Single edits in a helical minibinder against a bacterial DUF2007 domain-containing protein

The target, a bacterial DUF2007 domain-containing protein or one domain of it: MPFCPQCRYEYQAGLRRCPDCDIELVDELSPEAQLPPSGPLVTVYIAQDMLEANVVKTFLEEAQIEAFIGYDMGSAYPIGPVEVRVAETHAEEARELIAGFLQAEP

The starting binder, 69 residues long: SELDELIRLIRRLIAEVKNAMVRRLLRVILRMVLMDKGYYENYASKEEKRSYIRRALRQIRWVMALANQ

Predicted structure:
Amino acid sequence: MPFCPQCRYEYQAGLRRCPDCDIELVDELSPEAQLPPSGPLVTVYIAQDMLEANVVKTFLEEAQIEAFIGYDMGSAYPIGPVEVRVAETHAEEARELIAGFLQAEP
Amino acid sequence: SELDELIRLIRRLIAEVKNAMVRRLLRVILRMVLMDKGYYENYASKEEKRSYIRRALRQIRWVMALANQ
């Protein structure tokens, strides 16, 4: 299944370009894209479940902040709290963006 | 089922939304709901399933508010 290397969304076989990003799809995301960034990661949000965590992660990535789901809380499959982490250098900006996102309730 | 209705709603919103960021966020919600469906239909209590659906709907509303259509 091809993936967009920018938005990391998986598409059906047969697509060659991401319909949202208009870039070439790849068969697998690179290992570098799956590794934590150089430097320490800090927690910027504690989500109630994986659903919320992945939404927040995707939102941060749309703002060009690479984000990661915390594995130390998810060593078993997470029904409980899940951490969203970013590089320390992005932590303040990430927290501000998340606060703005949560205030955008309809 | 309630989860199947939720899935149909999300798929419809993905087809209708013009904002690429909002569509991407909705696709994430859809993927997570599809992955979680088996647990909530087969193992979770009725109360847990209702709470999950409320949380998913809240996330959808937040994401749709970003579109500011």
């Amino acid at each position: 299944m091809p993936f967009c290397p920018q938005c990391r969304y998986e598409y059906q076989a047969g697509l060659r370009r991401c319909p949202d990003c208009d870039i070439e799809l790849v068969d697998e995301l690179s290992p570098e894209a799956q590794l934590p960034p150089s430097g320490p990661l800090v927690t910027v949000y504690i989500a109630q479940d994986m659903l919320e965590a992945n939404v927040v992660k995707t939102f941060l990535e749309e703002a060009q902040i690479e984000a990661f789901i915390g594995y130390d809380m998810g060593s078993a499959y997470p029904i409980g709290p899940v951490e969203v982490r970013v590089a320390e250098t992005h932590a303040e900006e990430a927290r501000e963006l998340i606060a703005g996102f949560l205030q955008a309730e309809p | 089922s309630e989860l199947d209705e939720l899935i149909r709603l999300i798929r419809r919103l993905i087809a209708e939304v013009k904002n690429a960021m909002v569509r991407r966020l909705l696709r994430v919600i859809l993927r997570m709901v599809l992955m979680d469906k088996g647990y909530y239909e087969n193992y979770a209590s009725k109360e847990e399933k209702r709470s999950y659906i409320r949380r998913a709907l809240r996330q959808i509303r937040w994401v749709m508010a970003l579109a500011n259509q």

The site centered on a helical stretch of the target, where the nonpolar M50, L51, V55 and F59 lay among the polar N54 and T58 and the acidic E52, E61 and E62. Target F101, L102 and A104 contributed more helical surface, and loops bordered the site with residues such as D20, Q48, D49, Y77, I79, E105 and P106.

The binder met this surface with its second and third helices. From helix 2, M21 and R24 reached target E62, while L25, V28, I29 and M32 lay along the stretch from target M50 to F59. From helix 3, Y52, R55 and Q59 met the region from target Q48 to E52, and W62 and L66 both rested against target F101.

All structures and outcomes here were computed rather than measured, with binding predicted from a model's rating of the interface. Each mutant carried one edit to the binder and was compared with the working design, meaning the best design up to that point.

Mutant 1. G38S changed a glycine in helix 2 that made no consistent contact with the target. The mutant scored about level with the working design and was not kept. The serine found no partner either. Glycine is flexible and generally a poor helix former, but replacing it here brought no visible benefit at the interface.

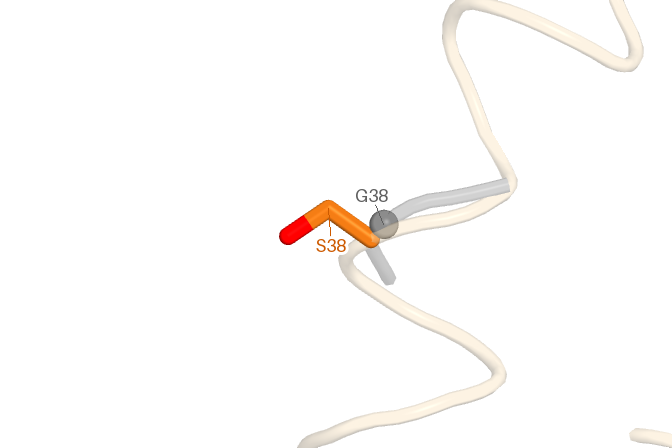
G38S, with the old side chain in gray and the new one in orange; target residues, blue in these close-ups, are too distant to appear. Throughout, dashed lines are the polar contacts of just the one model drawn; the text follows the consensus of the predictions, so the two can differ.

Mutant 2. R24Y replaced a helix 2 arginine that lay against target E62 and formed a salt bridge with it, a pairing of opposite charges. This edit was expected to reduce affinity, and the arginine stayed. The model could not place the mutant on the target with confidence, so there were no reliable new contacts to read. Tyrosine gave up the charge and also introduced a rigid ring, and this mutant alone could not say which mattered.

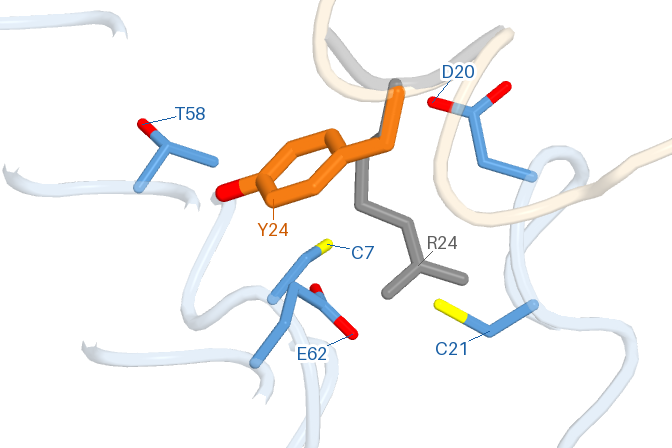
R24Y beside target D20, C21, T58 and E62.

Mutant 3. K49L swapped a lysine for leucine in helix 3, at a position with no regular partner on the target. Predicted binding was essentially unchanged, and the edit was set aside. The leucine also stayed clear of the target. A nonpolar side chain generally aids binding when it can be buried against something, and the target seemed to offer nothing within reach.

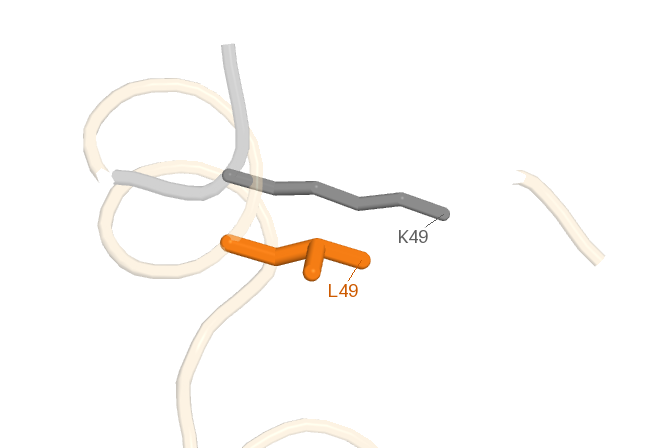
K49L, with no target residue near enough to be drawn.

Mutant 4. R23Q altered an arginine in helix 2 that had no lasting contact with the target. The edit was expected neither to help nor to hurt, so the working design stood. Glutamine made no lasting contact either. Although this part of the target was acidic, the positive charge at binder position 23 appeared to contribute little.

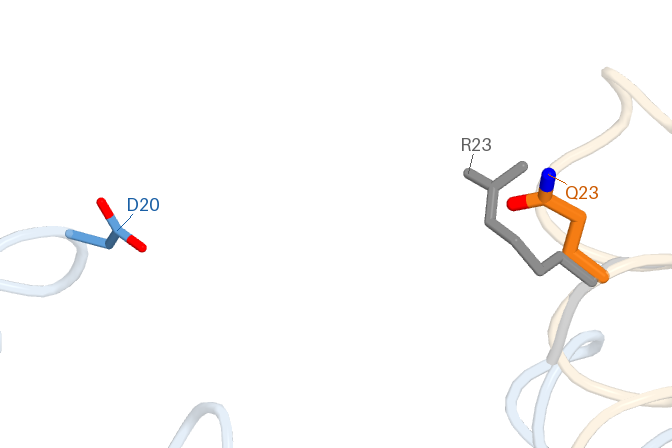
R23Q, with target D20 nearby.

Mutant 5. R24K exchanged the arginine paired with target E62 for the other strongly basic residue. The mutant was expected to bind about as well as the working design and was not adopted. Lysine preserved the salt bridge and also lay against target D20 and T58. One long, flexible, positive side chain could evidently stand in for the other, and the added contacts brought no clear gain.

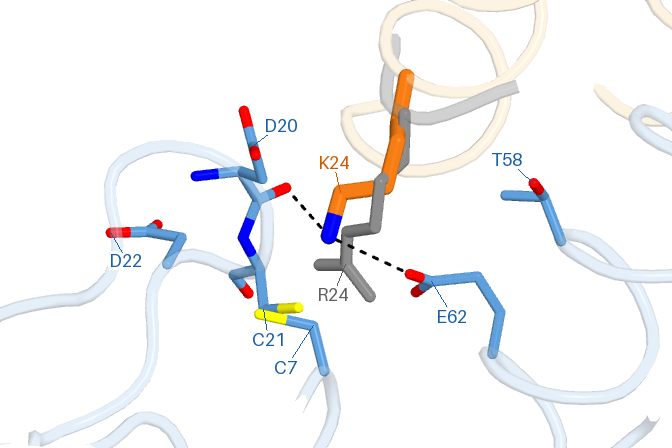
R24K among target D20, C21, T58 and E62.

Mutant 6. R24D reversed the charge of the same arginine, the salt bridge partner of target E62. This mutant, too, scored on a par with the working design, which kept R24. The aspartate sat close to E62, negative beside negative, so the contacts did not explain the tolerance. Taken together, the edits at this position suggested that the salt bridge was dispensable and that tyrosine's trouble came from its bulk or shape.

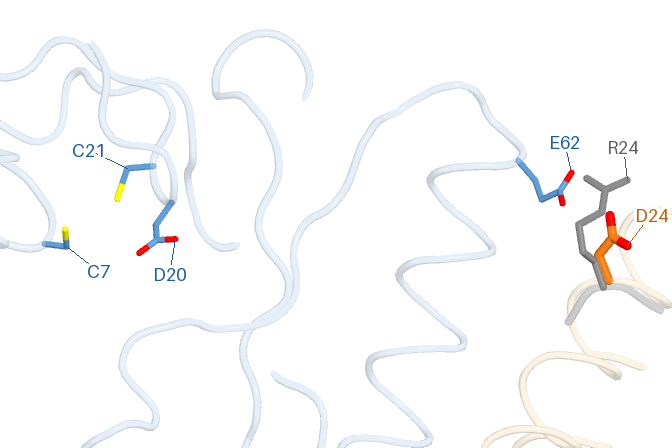
R24D near target D20, C21 and E62.

Mutant 7. A65V enlarged a helix 3 alanine that only grazed target A104 and P106. No real change in affinity was predicted, and alanine was retained. Valine made fuller contact with both residues, and elsewhere binder Y39 came against target P78. More contact did not amount to a better design, perhaps because it formed at the rim of the site, where side chains usually remain partly exposed to water.

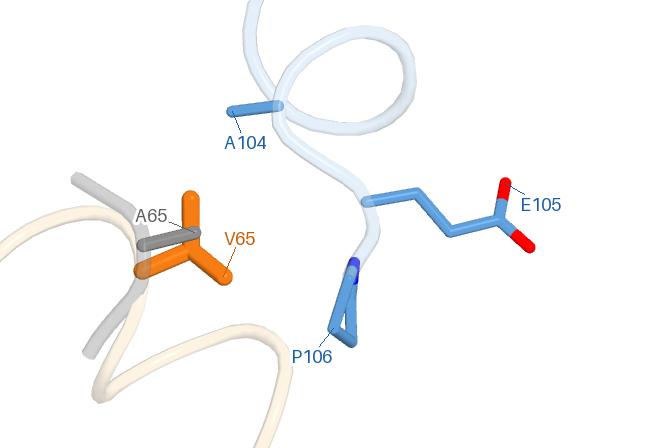
A65V next to target A104, E105 and P106.

Mutant 8. Q59N shortened by one methylene group a helix 3 glutamine that rested against target E52. The mutant was expected to be a stronger binder and became the working design. Asparagine kept the contact with E52 and added one with target L51, while binder R55 now nestled against D49, already its salt bridge partner. The shorter amide probably let helix 3 settle more snugly while keeping a polar group beside the acidic E52.

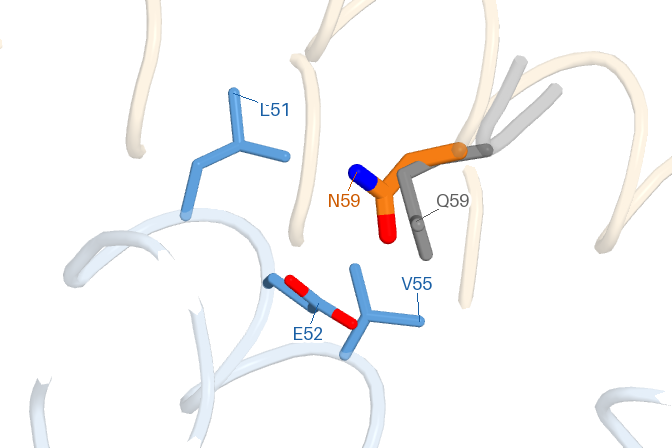
Q59N with target L51, E52 and V55.

Mutant 9. A20L put a larger nonpolar side chain in place of a helix 2 alanine that did not engage the target. The result scored about the same as the working design and was not carried forward. Leucine did not engage the target either, and binder R55 lost its new close fit against target D49. Neither the added bulk nor that distant shift seemed to matter much.

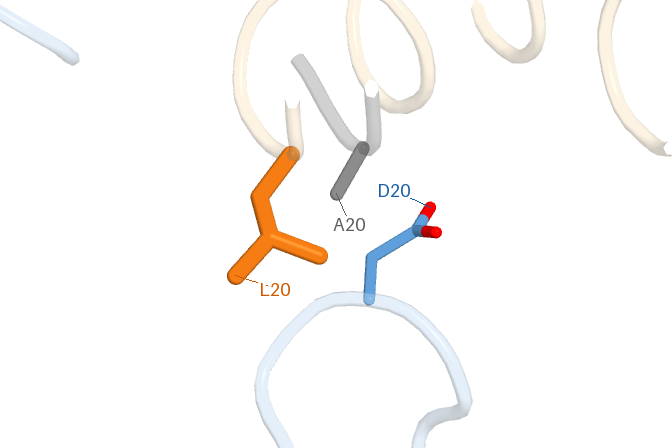
A20L, with target D20 nearby.

Mutant 10. R27S cut back a helix 2 arginine that, in the working design, lay against target Y9, hydrogen bonded to Y11 and formed a salt bridge with D20. Affinity was expected to stay much as it was, and the arginine remained. Serine held none of those contacts. They had looked substantial, but they lay outside the main helical surface, and exposed polar interactions often gain little over contact with water.

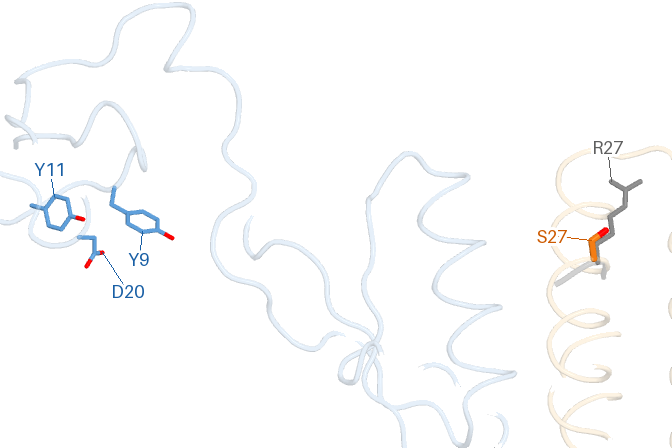
R27S with target Y9, Y11 and D20.

Mutant 11. L25G removed the side chain of a helix 2 leucine that sat against target V55, T58 and F59. The mutant was expected to be a much weaker binder and was discarded. No dependable bound structure emerged. The leucine had covered a largely nonpolar patch in the middle of the site, so its removal probably left a cavity. Glycine may also have loosened the helix, and the two effects could not be separated.

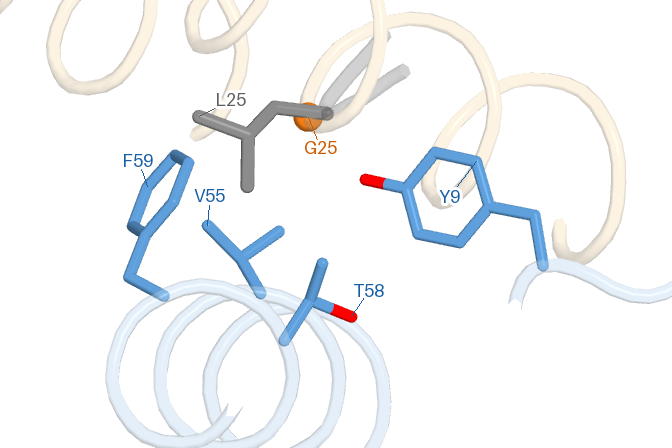
L25G with target Y9, V55, T58 and F59.

Mutant 12. A56Q lengthened a helix 3 alanine that made only glancing contact with target L51. The mutant scored far below the working design, so A56 stayed. Its position on the target was too uncertain to read contacts from. A likely explanation was lack of room, with a longer, polar side chain forced in beside the nonpolar L51. A residue with little contact can still matter because its small size lets two surfaces approach.

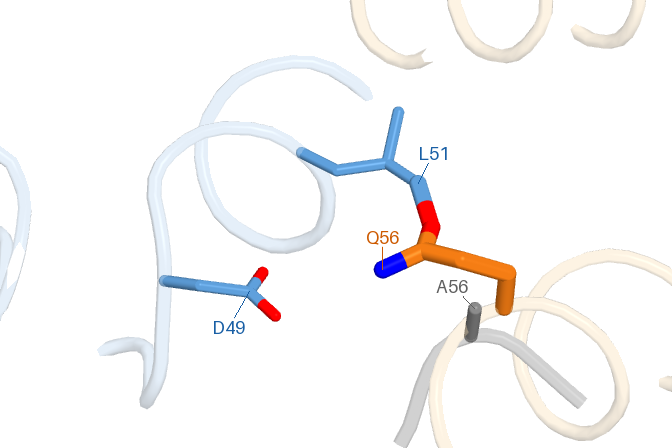
A56Q near target D49 and L51.

Mutant 13. I29V trimmed one carbon from a helix 2 isoleucine that, by this stage, pressed against target L51 and V55. The edit was expected to enhance affinity, and it joined Q59N in the working design. Valine touched those residues only lightly, but the neighboring binder V28 gained contact with target V55. Isoleucine may have been a little too large, and valine, still branched and nonpolar, could have let the helix seat better as a whole.

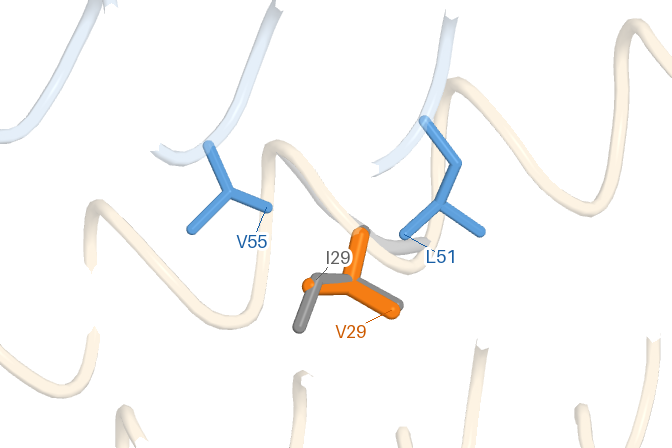
I29V facing target L51 and V55.

Mutant 14. W62R replaced a helix 3 tryptophan that lay against target E52, F101, L102 and E105 and hydrogen bonded to E105. This mutant scored above the working design and took its place. Arginine stayed against F101 and L102, formed a salt bridge with E52 and hydrogen bonded to the backbone of L102. Elsewhere, binder M32 reached target Y77 and binder V63 reached target F101. Arginine probably suited this mixed surface because its hydrocarbon stem could lie on the nonpolar residues while its charged tip served the polar groups.

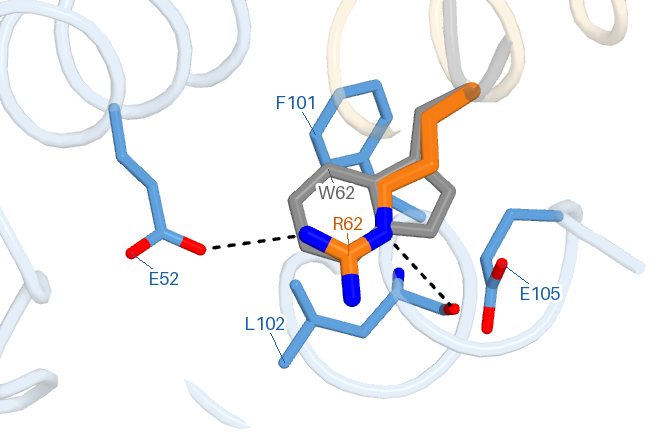
W62R with target E52, F101, L102 and E105, the old binder laid onto the new pose.

Mutant 15. R55S shortened a helix 3 arginine that rested on target Q48 and made a salt bridge with D49. The edit was expected to hurt binding and was dropped. Serine scarcely reached either residue, and the loss of both length and charge was the likely cause. The same substitution had been harmless at binder position 27, a reminder that salt bridges in a modelled structure are not equally valuable.

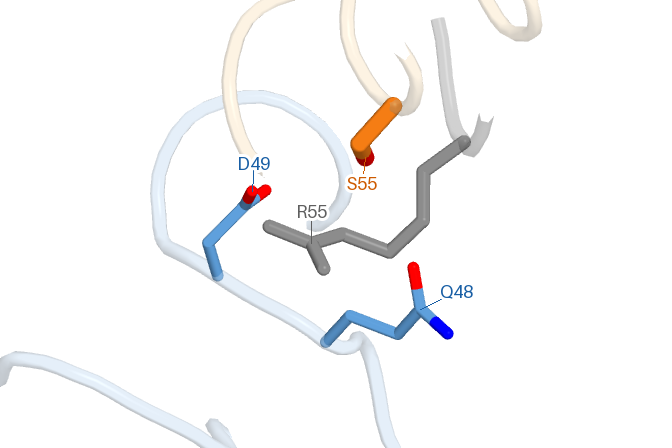
R55S beside target Q48 and D49.

Mutant 16. N59K placed a long, positive side chain where the binder's asparagine lay against target L51 and E52. A weaker binder was expected, and N59 was kept. Lysine held both contacts and made its own salt bridge with E52, but binder R62 lost its bridge to that glutamate. Binder R58 also lost a hydrogen bond to target Q48, and binder A65 lost contact with target A104. Lysine seemed to compete with R62 and disturb helix 3. Of the residues tried here, the shortest fared best.

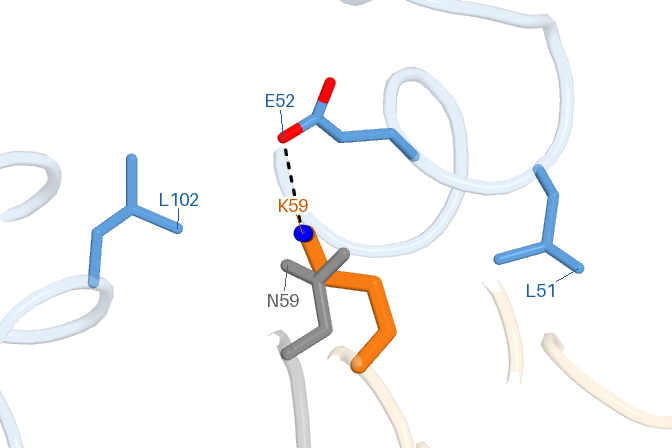
N59K with target L51, E52 and L102.

Mutant 17. V29Y put an aromatic ring in place of the binder valine that lightly brushed target L51 and V55. Affinity was expected to fall sharply, and valine stayed. The model found no convincing way to seat the mutant. Since valine had already outperformed isoleucine, the simplest reading was that this space was tight and tyrosine overfilled it. Light contact had not meant spare room.

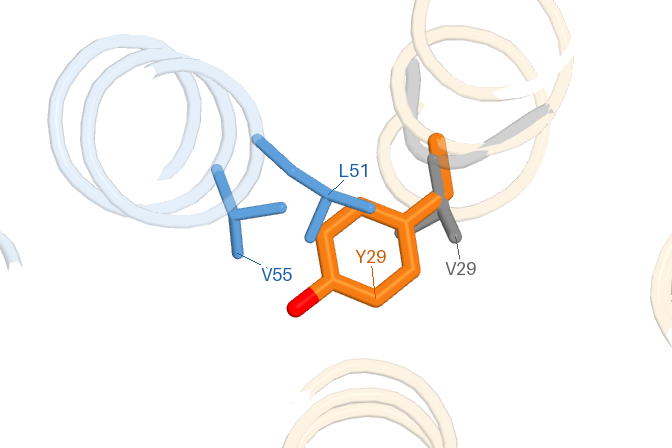
V29Y with target L51 and V55, the mutant laid onto the earlier design's pose.

Mutant 18. R27I changed a helix 2 arginine that now only skimmed target D20. The mutant scored below the working design and was not retained. Isoleucine made no consistent target contact. Binder Y39 gained target P78, but binder V28, M32 and Y52 lost their contacts with target V55, Y77 and L51, respectively. Because serine had been tolerated here, although in an earlier design, the missing charge was an unlikely explanation by itself. The branched, nonpolar side chain may instead have shifted how the binder sat.

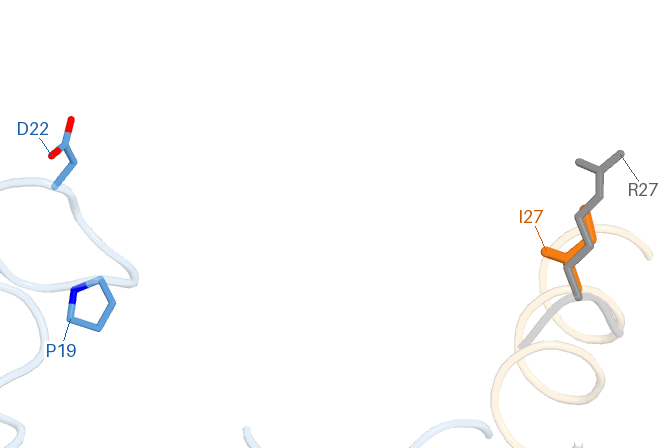
R27I near target P19 and D22.

Mutant 19. V22A reduced a helix 2 valine that had no steady partner on the target. The edit was expected to make little difference, and the working design was left as it was. Alanine likewise made no contact, which fitted a position with little direct part in binding.

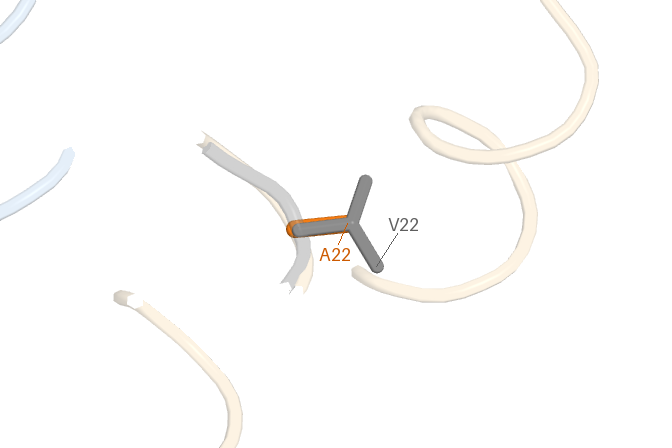
V22A, with no target residue close enough to be shown.

The best design overall was the starting binder with Q59N+I29V+W62R. It was expected to be a much stronger binder than the start, and its interface was modelled with confidence.

Its sequence: SELDELIRLIRRLIAEVKNAMVRRLLRVVLRMVLMDKGYYENYASKEEKRSYIRRALRNIRRVMALANQ

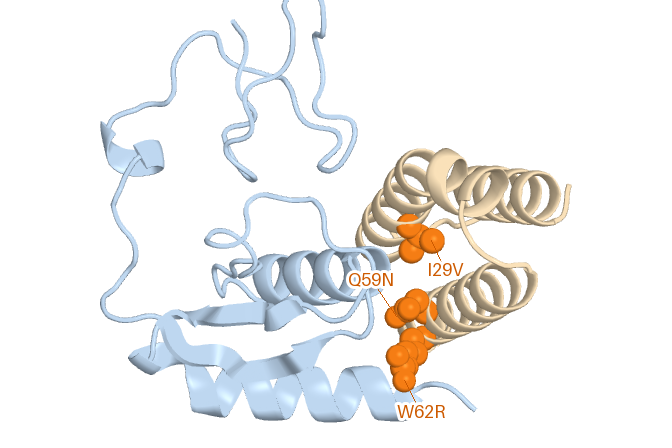
The whole final complex, with the target in pale blue, the binder in pale orange and the side chains that differ from the start as orange spheres.

Against this target, the predictions favored a closely fitted nonpolar center. Binder L25 covered target V55, T58 and F59, and stripping it to glycine was very costly. Binder V28, M32, Y52, V63 and L66 extended the cover over target L51, V55, F101 and their neighbors, though these positions were never edited. Near target L51, small side chains were preferred: valine at binder position 29, alanine at 56 and the short, neutral asparagine at 59.

Around that center, the predictions favored arginine at particular places. Binder R55 paired with target D49, and binder R62 paired with target E52 while also lying against F101 and L102. Charge mattered less at binder position 24, which accepted arginine, lysine or aspartate, and positions 20, 22, 23, 38 and 49 were indifferent to the edits tried.

The changes to avoid, by these predictions, were added bulk at 29 or 56, glycine at 25, serine at 55, tyrosine at 24, isoleucine at 27, and a lysine at 59 vying with R62 for target E52. Overall, the model favored side chains sized to the available space, with positive charges placed where each had its own acidic partner.